# Shaping a minibinder against a DUF2147 protein

An arginine stood out at the binding site of the target, a DUF2147 domain-containing protein from Rhodobacterales, placing a positive charge directly beside a hydrophobic stretch of strand. The binder was a helical miniprotein of 83 residues. All structures and outcomes here came from computational prediction, with nothing measured in an assay.

Target sequence: MKKLILSTAFGLGLTGMAAADPVAGIWKTAEGEEGGYLHVGIAPCGSAICGTINTAFDANGNMSPEYENLGKQIIWDMTADGGGSYSGGKIWAPDADKTYNSKMSLSGNTLTVKGCVAGGLICRGQDWKRVK

Starting binder sequence: MSKEEEAKLLKKALLKFIDEALDNGKPLNVEAAKAMVRGLAKLKNEKYLKEAREAVMFFAETEENPETRDKLKEIYDFLKEVQ

Backbone model:
Amino acid sequence: MKKLILSTAFGLGLTGMAAADPVAGIWKTAEGEEGGYLHVGIAPCGSAICGTINTAFDANGNMSPEYENLGKQIIWDMTADGGGSYSGGKIWAPDADKTYNSKMSLSGNTLTVKGCVAGGLICRGQDWKRVK
Amino acid sequence: MSKEEEAKLLKKALLKFIDEALDNGKPLNVEAAKAMVRGLAKLKNEKYLKEAREAVMFFAETEENPETRDKLKEIYDFLKEVQ
């Protein structure tokens, strides 16, 4: 009875429960001027893609478990456009405490993450490397 | 053209002027940028002055060359003064 309900509930393959987007995973950010970096977990969030700060590291590669922004969302509202292109999102820059419009481009194990201002007229990007 | 449209175009021209200098590795002409800022400020459009200021700080925050970063901060400070 419970098994039958679970089996028929839901035809998970029929309801559009998609496999995770190719961008899903753990990504190492570019190093800051002092050499520290983050691991950001990227995953679907509703109909969008979001990124969360999972772990922080100092310049020696040691974990910084007291990093104040652990668990905070750094990327949100990102739309997968297909073909490794992502647009329409936001990215929060913790050091500046500023949020920018964001787009990303996936190529193999490299994710180019851009912040943009002036309505997309001006963008600057960093390469993040896949960890997982 | 309306004053709002004119202010939007001047903001765009200022930001493209800076962006092209940075992209091409050309010396950033601070005095030319300041002249464009003065032109924008005369139109008294706080929205586009704020957008210009924020974009110039974005350029400064992402610029790796210290001398160029200082020039960008000089333009940013000037944008603050005209508001």

In the starting model, the binder's first helix laid Lys12, Leu15 and Lys16 against target Leu121, while its Asp19 touched target Ile122 and formed a salt bridge with that arginine, Arg124. From the third helix, Phe58 lay against target Tyr100, Gly115, Val117, Ile122, Cys123 and Arg124. Each round altered the working design, meaning the best binder so far, and was judged against it.

## 1. Binder positions 12 and 15

Leucine in place of Lys12, with arginine in place of Leu15, left a much weaker predicted binder. Both original residues had rested on target Leu121, and the variant could not be placed reliably. A charge beside that hydrophobic side chain may have been costly, but the two changes were not separated. Neither was kept.

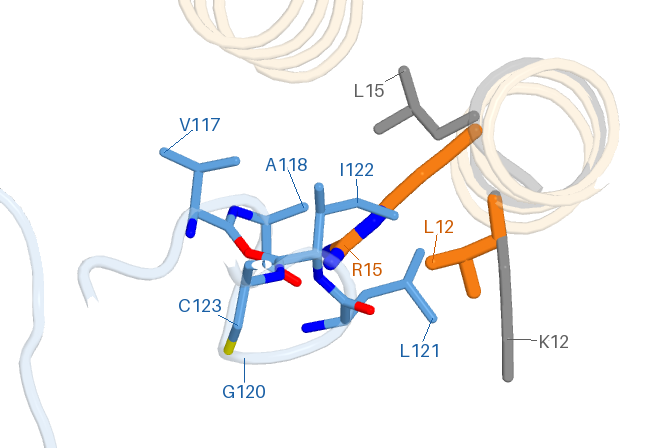
Leucine in place of Lys12 and arginine in place of Leu15, overlaid on the earlier pose near target Leu121 and Ile122, with old side chains gray, new ones orange and target residues blue. In every panel, a dashed line is a polar contact in that particular model; the text follows the consensus of the predictions, so the two can differ.

## 2. Binder positions 12 and 67

For threonine in place of Lys12 and valine in place of Glu67, the prediction was, in a word, better. The shorter threonine still met target Leu121, while position 67, in the fourth helix, had no lasting target contact before or after. The contacts did not reveal which change helped. Both entered the working design.

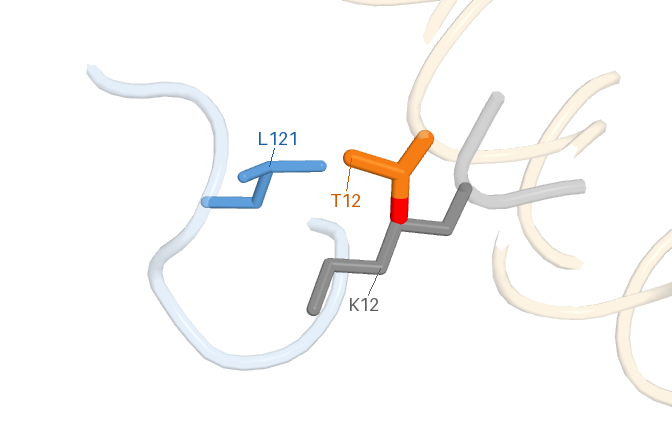
Threonine in place of Lys12, beside target Leu121.

## 3. Binder positions 12 and 61

Tyrosine in place of Thr12, with tryptophan in place of Glu61, registered as making little difference to predicted affinity. Tyrosine reached target Ala118 and Ile122 as well as Leu121. Tryptophan lay on target Ala93, giving up the glutamate's salt bridge to Lys98 and hydrogen bond to Tyr100. The binder shifted, gaining contacts with target Arg124 while its Leu15 and Phe58 lost hydrophobic ones. Gains and losses may have cancelled, and the working design stayed as it was.

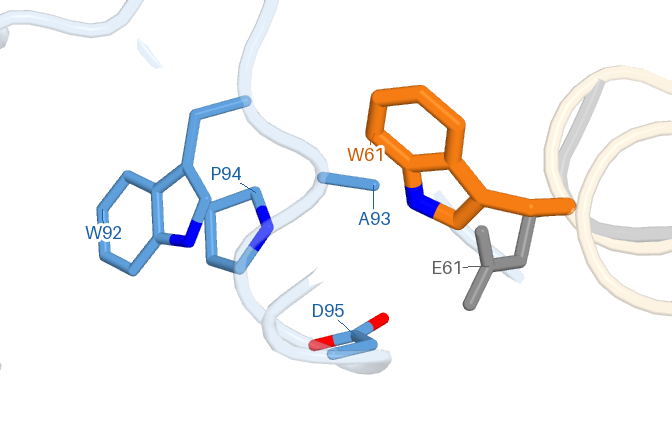
Tryptophan in place of Glu61 near target Trp92 and Ala93, with the old binder overlaid on the new pose.

## 4. Binder position 58

The variant with methionine in place of Phe58 was predicted to associate far less readily and was dropped. Methionine retained target Tyr100, Val117 and Arg124 and reached Cys116, but lost Gly115, Ile122 and Cys123. A flexible chain apparently could not fill this surface as a broad, flat ring did.

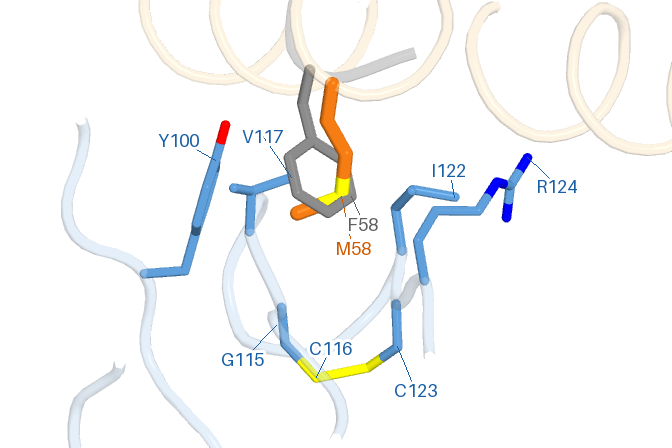
Methionine in place of Phe58, among target Tyr100, Val117, Ile122 and Arg124.

## 5. Binder position 19

Leucine in place of Asp19 shifted modelled binding sharply for the worse. The salt bridge to target Arg124 disappeared, and leucine only grazed Ile122 and Cys123. The binder moved, and although its Glu63 now paired with Arg124, its Thr12 and Leu15 left target Leu121. The aspartate, which was retained, probably helped hold the first helix in position.

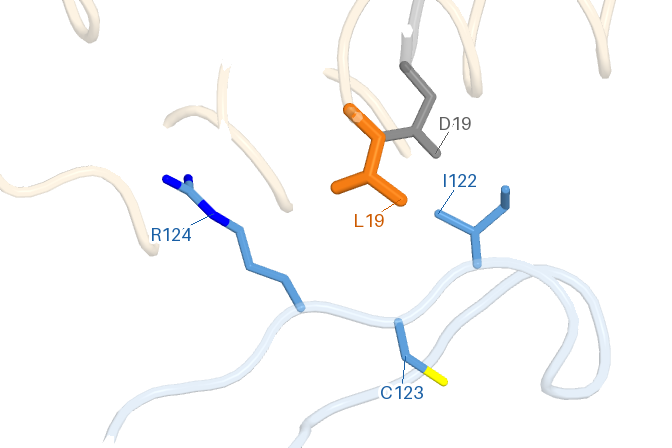
Leucine in place of Asp19, near target Ile122, Cys123 and Arg124.

## 6. Binder position 51

Lysine in place of Glu51 made the binder far weaker in prediction and was discarded. The glutamate, in the third helix, had leaned on target Ala118, whereas the variant had no dependable pose. Charge reversal may have been unwelcome at a site bearing Lys98 and Arg124, though the alanine contact alone did not explain the loss.

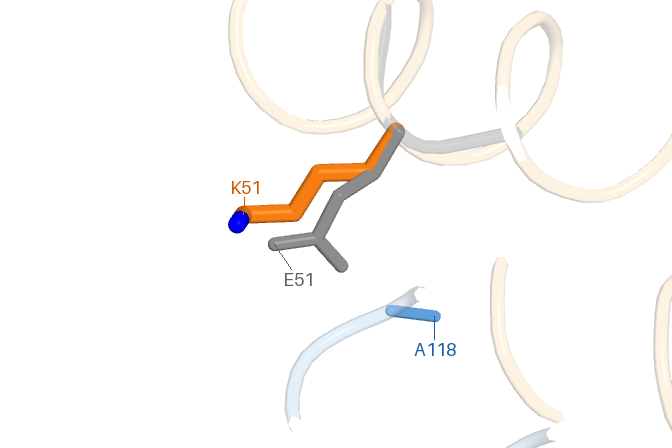
Lysine in place of Glu51, overlaid on the earlier pose beside target Ala118.

## 7. Binder positions 16 and 62

The computed verdict on leucine in place of Lys16 and asparagine in place of Thr62 was, in short, much worse. Leucine added target Ile122 to the existing Leu121 contact, and asparagine stayed against target Arg124. However, binder Leu15 came off Leu121 and binder Glu61 lost its packing against target Lys98. A new salt bridge from binder Asp23 to Arg124 evidently did not compensate. Neither change could be blamed alone, and neither was kept.

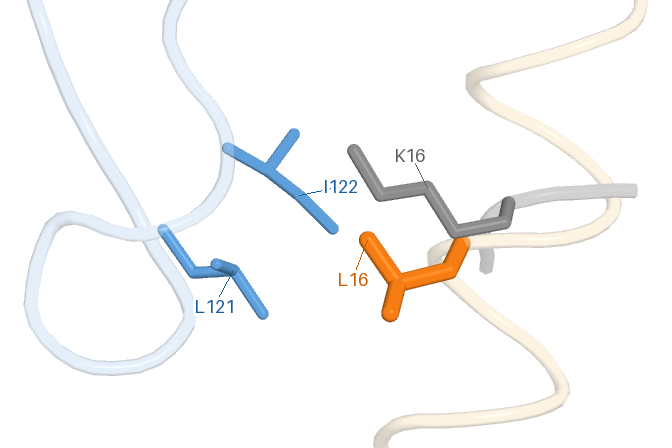
Leucine in place of Lys16, beside target Leu121 and Ile122.

## 8. Binder positions 12 and 51

Isoleucine in place of Thr12, with tryptophan in place of Glu51, signalled a large loss of predicted affinity. The original residues had touched target Leu121 and Ala118, respectively, but no trustworthy pose emerged for the variant, which was set aside. As in round 6, losing Glu51 may have mattered, although isoleucine could also have contributed.

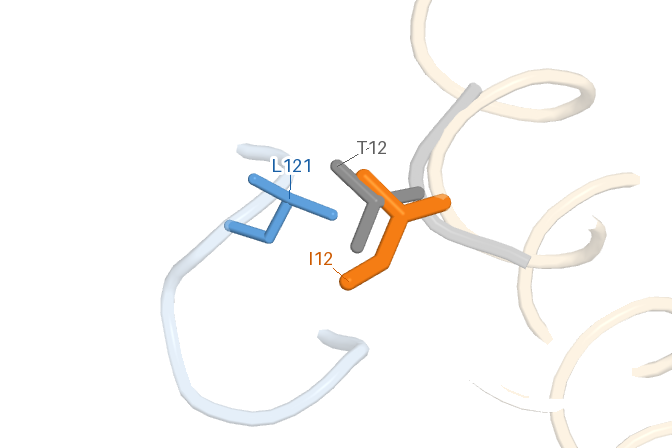
Isoleucine in place of Thr12, near target Leu121.

## 9. Binder positions 10 and 57

With isoleucine in place of Leu10 and glutamate in place of Met57, the binder was expected to associate more readily. Methionine had only brushed target Lys98, whereas glutamate formed a salt bridge with it. Position 10 made no persistent target contact in either form. The new charge pair was the likelier cause, though it was not isolated here, and both changes were carried forward.

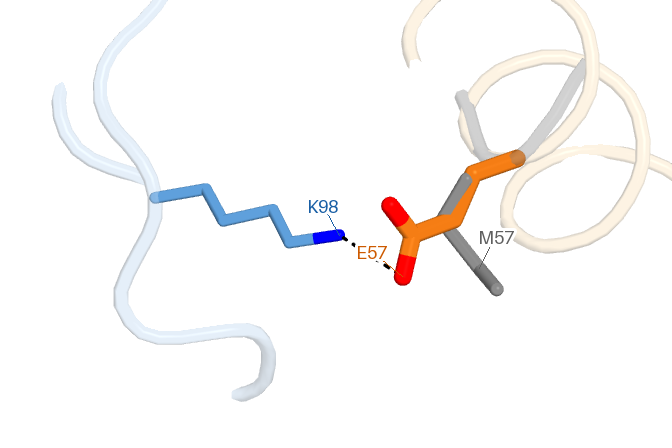
Glutamate in place of Met57, beside target Lys98.

## 10. Binder position 59

Leucine in place of Phe59 shifted predicted binding favorably and was adopted. Like the ring before it, leucine rested on target Ile122 and Arg124. Elsewhere, binder Glu51 settled against target Ala118, while binder Leu15 lost Ile122. The smaller hydrophobic side chain may have let the third helix seat more comfortably.

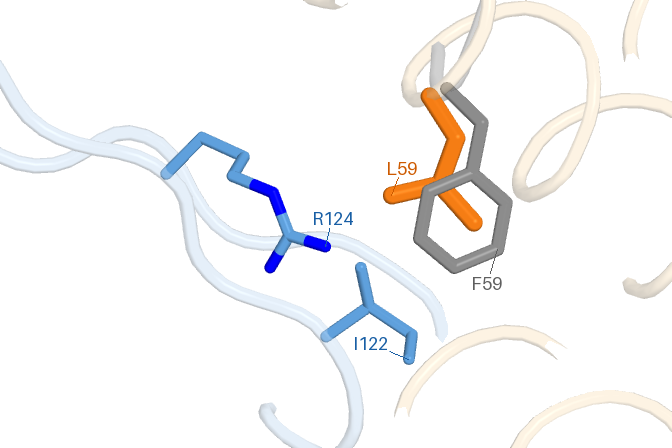
Leucine in place of Phe59, beside target Ile122 and Arg124.

## 11. Binder position 12

Leucine in place of Thr12 produced a far weaker binder in the model, so threonine stayed. Both side chains only skimmed target Leu121, which explained little. The damage may have been indirect, since binder Leu15 lost Leu121 and binder Glu51 lost target Ala118.

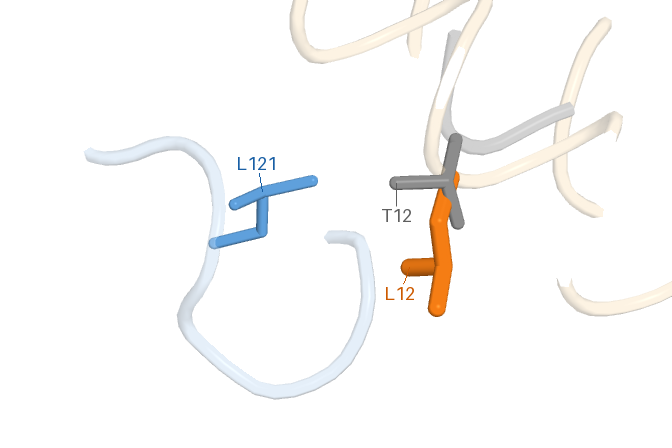
Leucine in place of Thr12, near target Leu121.

## 12. Binder position 55

Leucine in place of Ala55 was, put briefly, predicted to be far worse. Alanine had lightly touched target Val117 and Ala118, and with leucine the complex could not be modelled with confidence. There was probably too little room between helix and target for the larger side chain. Alanine remained.

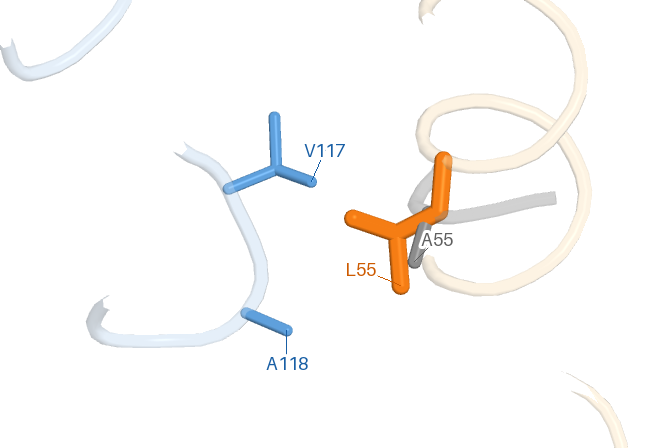
Leucine in place of Ala55, near target Val117 and Ala118.

## 13. Binder position 80

Leucine in place of Lys80 registered as roughly neutral for computed affinity. Neither residue at this fourth-helix position consistently reached the target, which plausibly explained the indifference. The change was not taken up.

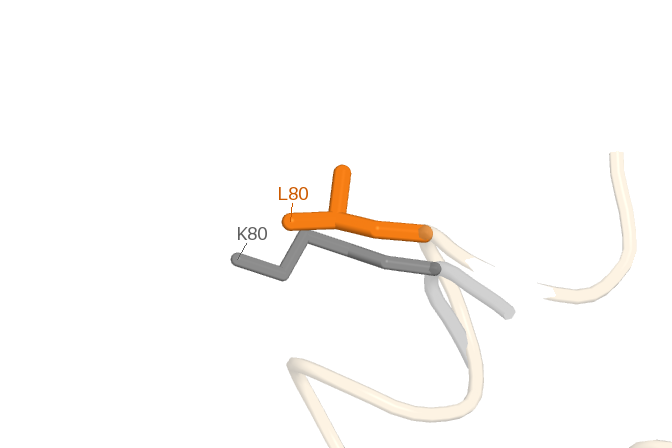
Leucine in place of Lys80, with no target residue close enough to be drawn.

## 14. Binder position 57

The variant carrying arginine in place of Glu57 was predicted to associate less readily. The salt bridge with target Lys98 gave way to two positive charges close together. This supported the reading of round 9, that a complementary charge helped here, and glutamate was retained.

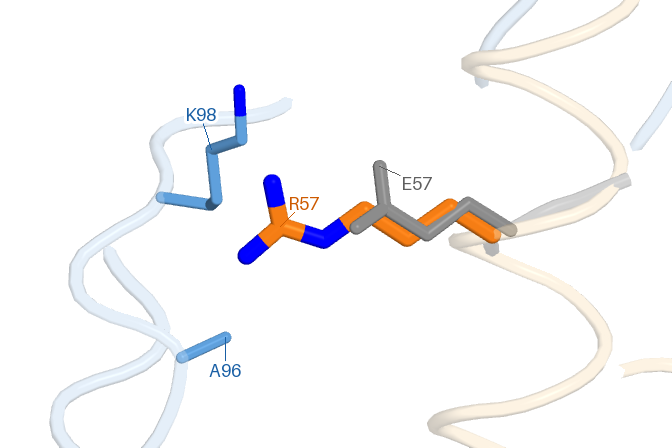
Arginine in place of Glu57, near target Ala96 and Lys98.

## 15. Binder position 61

Leucine in place of Glu61 moved modelled binding in a favorable direction and joined the working design. It surrendered a salt bridge to target Lys98 and a hydrogen bond to Tyr100 for glancing contacts with Ala96 and Tyr100, while binder Leu15 regained target Ile122. With binder Glu57 already paired to Lys98, a second carboxylate may have been dispensable, though the contacts did not fully explain the gain.

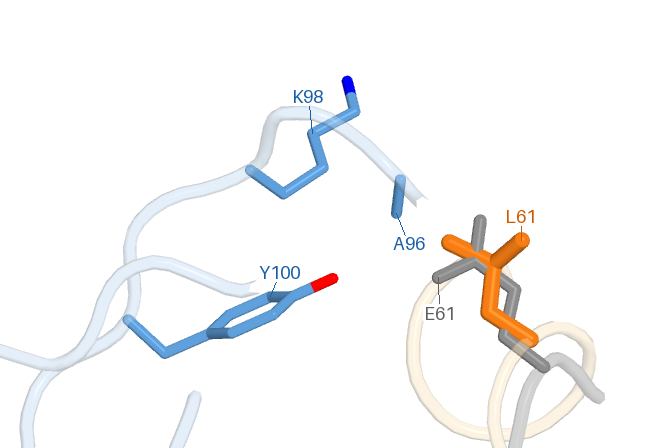
Leucine in place of Glu61, near target Ala96, Lys98 and Tyr100.

## 16. Binder positions 19 and 58

Phenylalanine in place of Asp19, with tyrosine in place of Phe58, left a weaker predicted binder. Position 19 kept target Ile122 but lost its salt bridge to Arg124. Tyrosine preserved most of the ring's contacts and hydrogen-bonded to the backbone of target Gly115 and Arg124, while binder Leu59, Thr62 and Glu63 gained polar contacts with Arg124. The missing aspartate may have outweighed these additions, in keeping with round 5, but tyrosine was not tested alone. Both changes were dropped.

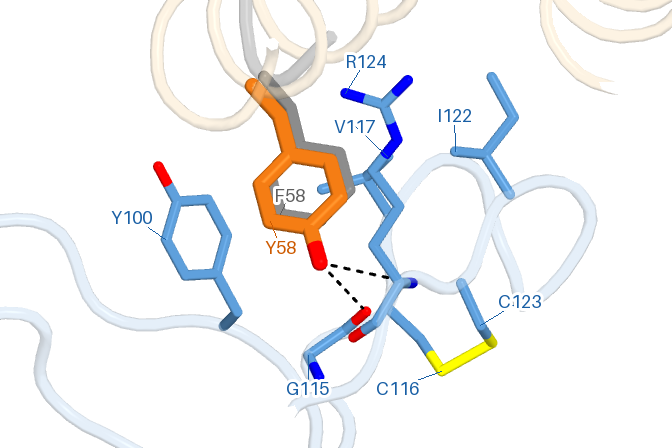
Tyrosine in place of Phe58, among target Tyr100, Gly115, Val117, Ile122 and Arg124.

## The final design

The best design overall came from round 15 and was predicted to bind far better than the start. It carried Ile10, Thr12, Glu57, Leu59, Leu61 and Val67.

Final binder sequence: MSKEEEAKLIKTALLKFIDEALDNGKPLNVEAAKAMVRGLAKLKNEKYLKEAREAVEFLALTEENPVTRDKLKEIYDFLKEVQ

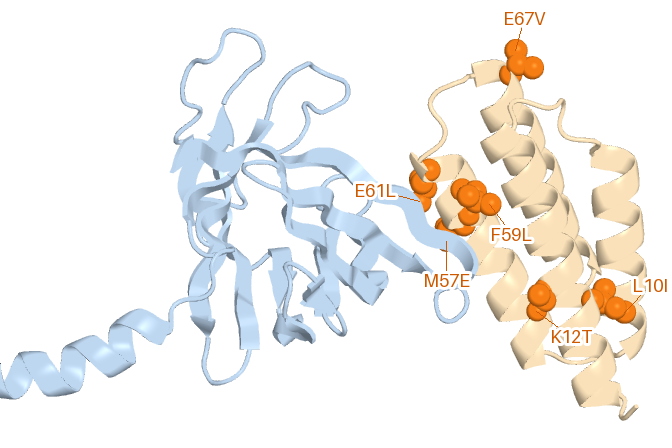
The final complex, with the target pale blue, the binder pale orange and side chains that differ from the start as orange spheres.

## What the predictions favored

The predictions favored a hydrophobic center flanked by acidic residues. On the binder, this meant an aromatic ring at 58 spanning target Tyr100, Val117 and Ile122, with Leu15, Lys16 and Leu59 covering target Leu121 and Ile122. Binder Asp19 and Glu57 paired with target Arg124 and Lys98, respectively, while binder Glu51 rested on Ala118 and binder Thr62 on Arg124. Leucine was preferred to glutamate at 61 once Glu57 was present.

The single changes the models disfavored were methionine at 58, leucine at 12, 19 or 55, and a positive charge at 51 or 57. Variants that pulled binder Leu15 off target Leu121 never improved predicted binding, even when they gained salt bridges elsewhere.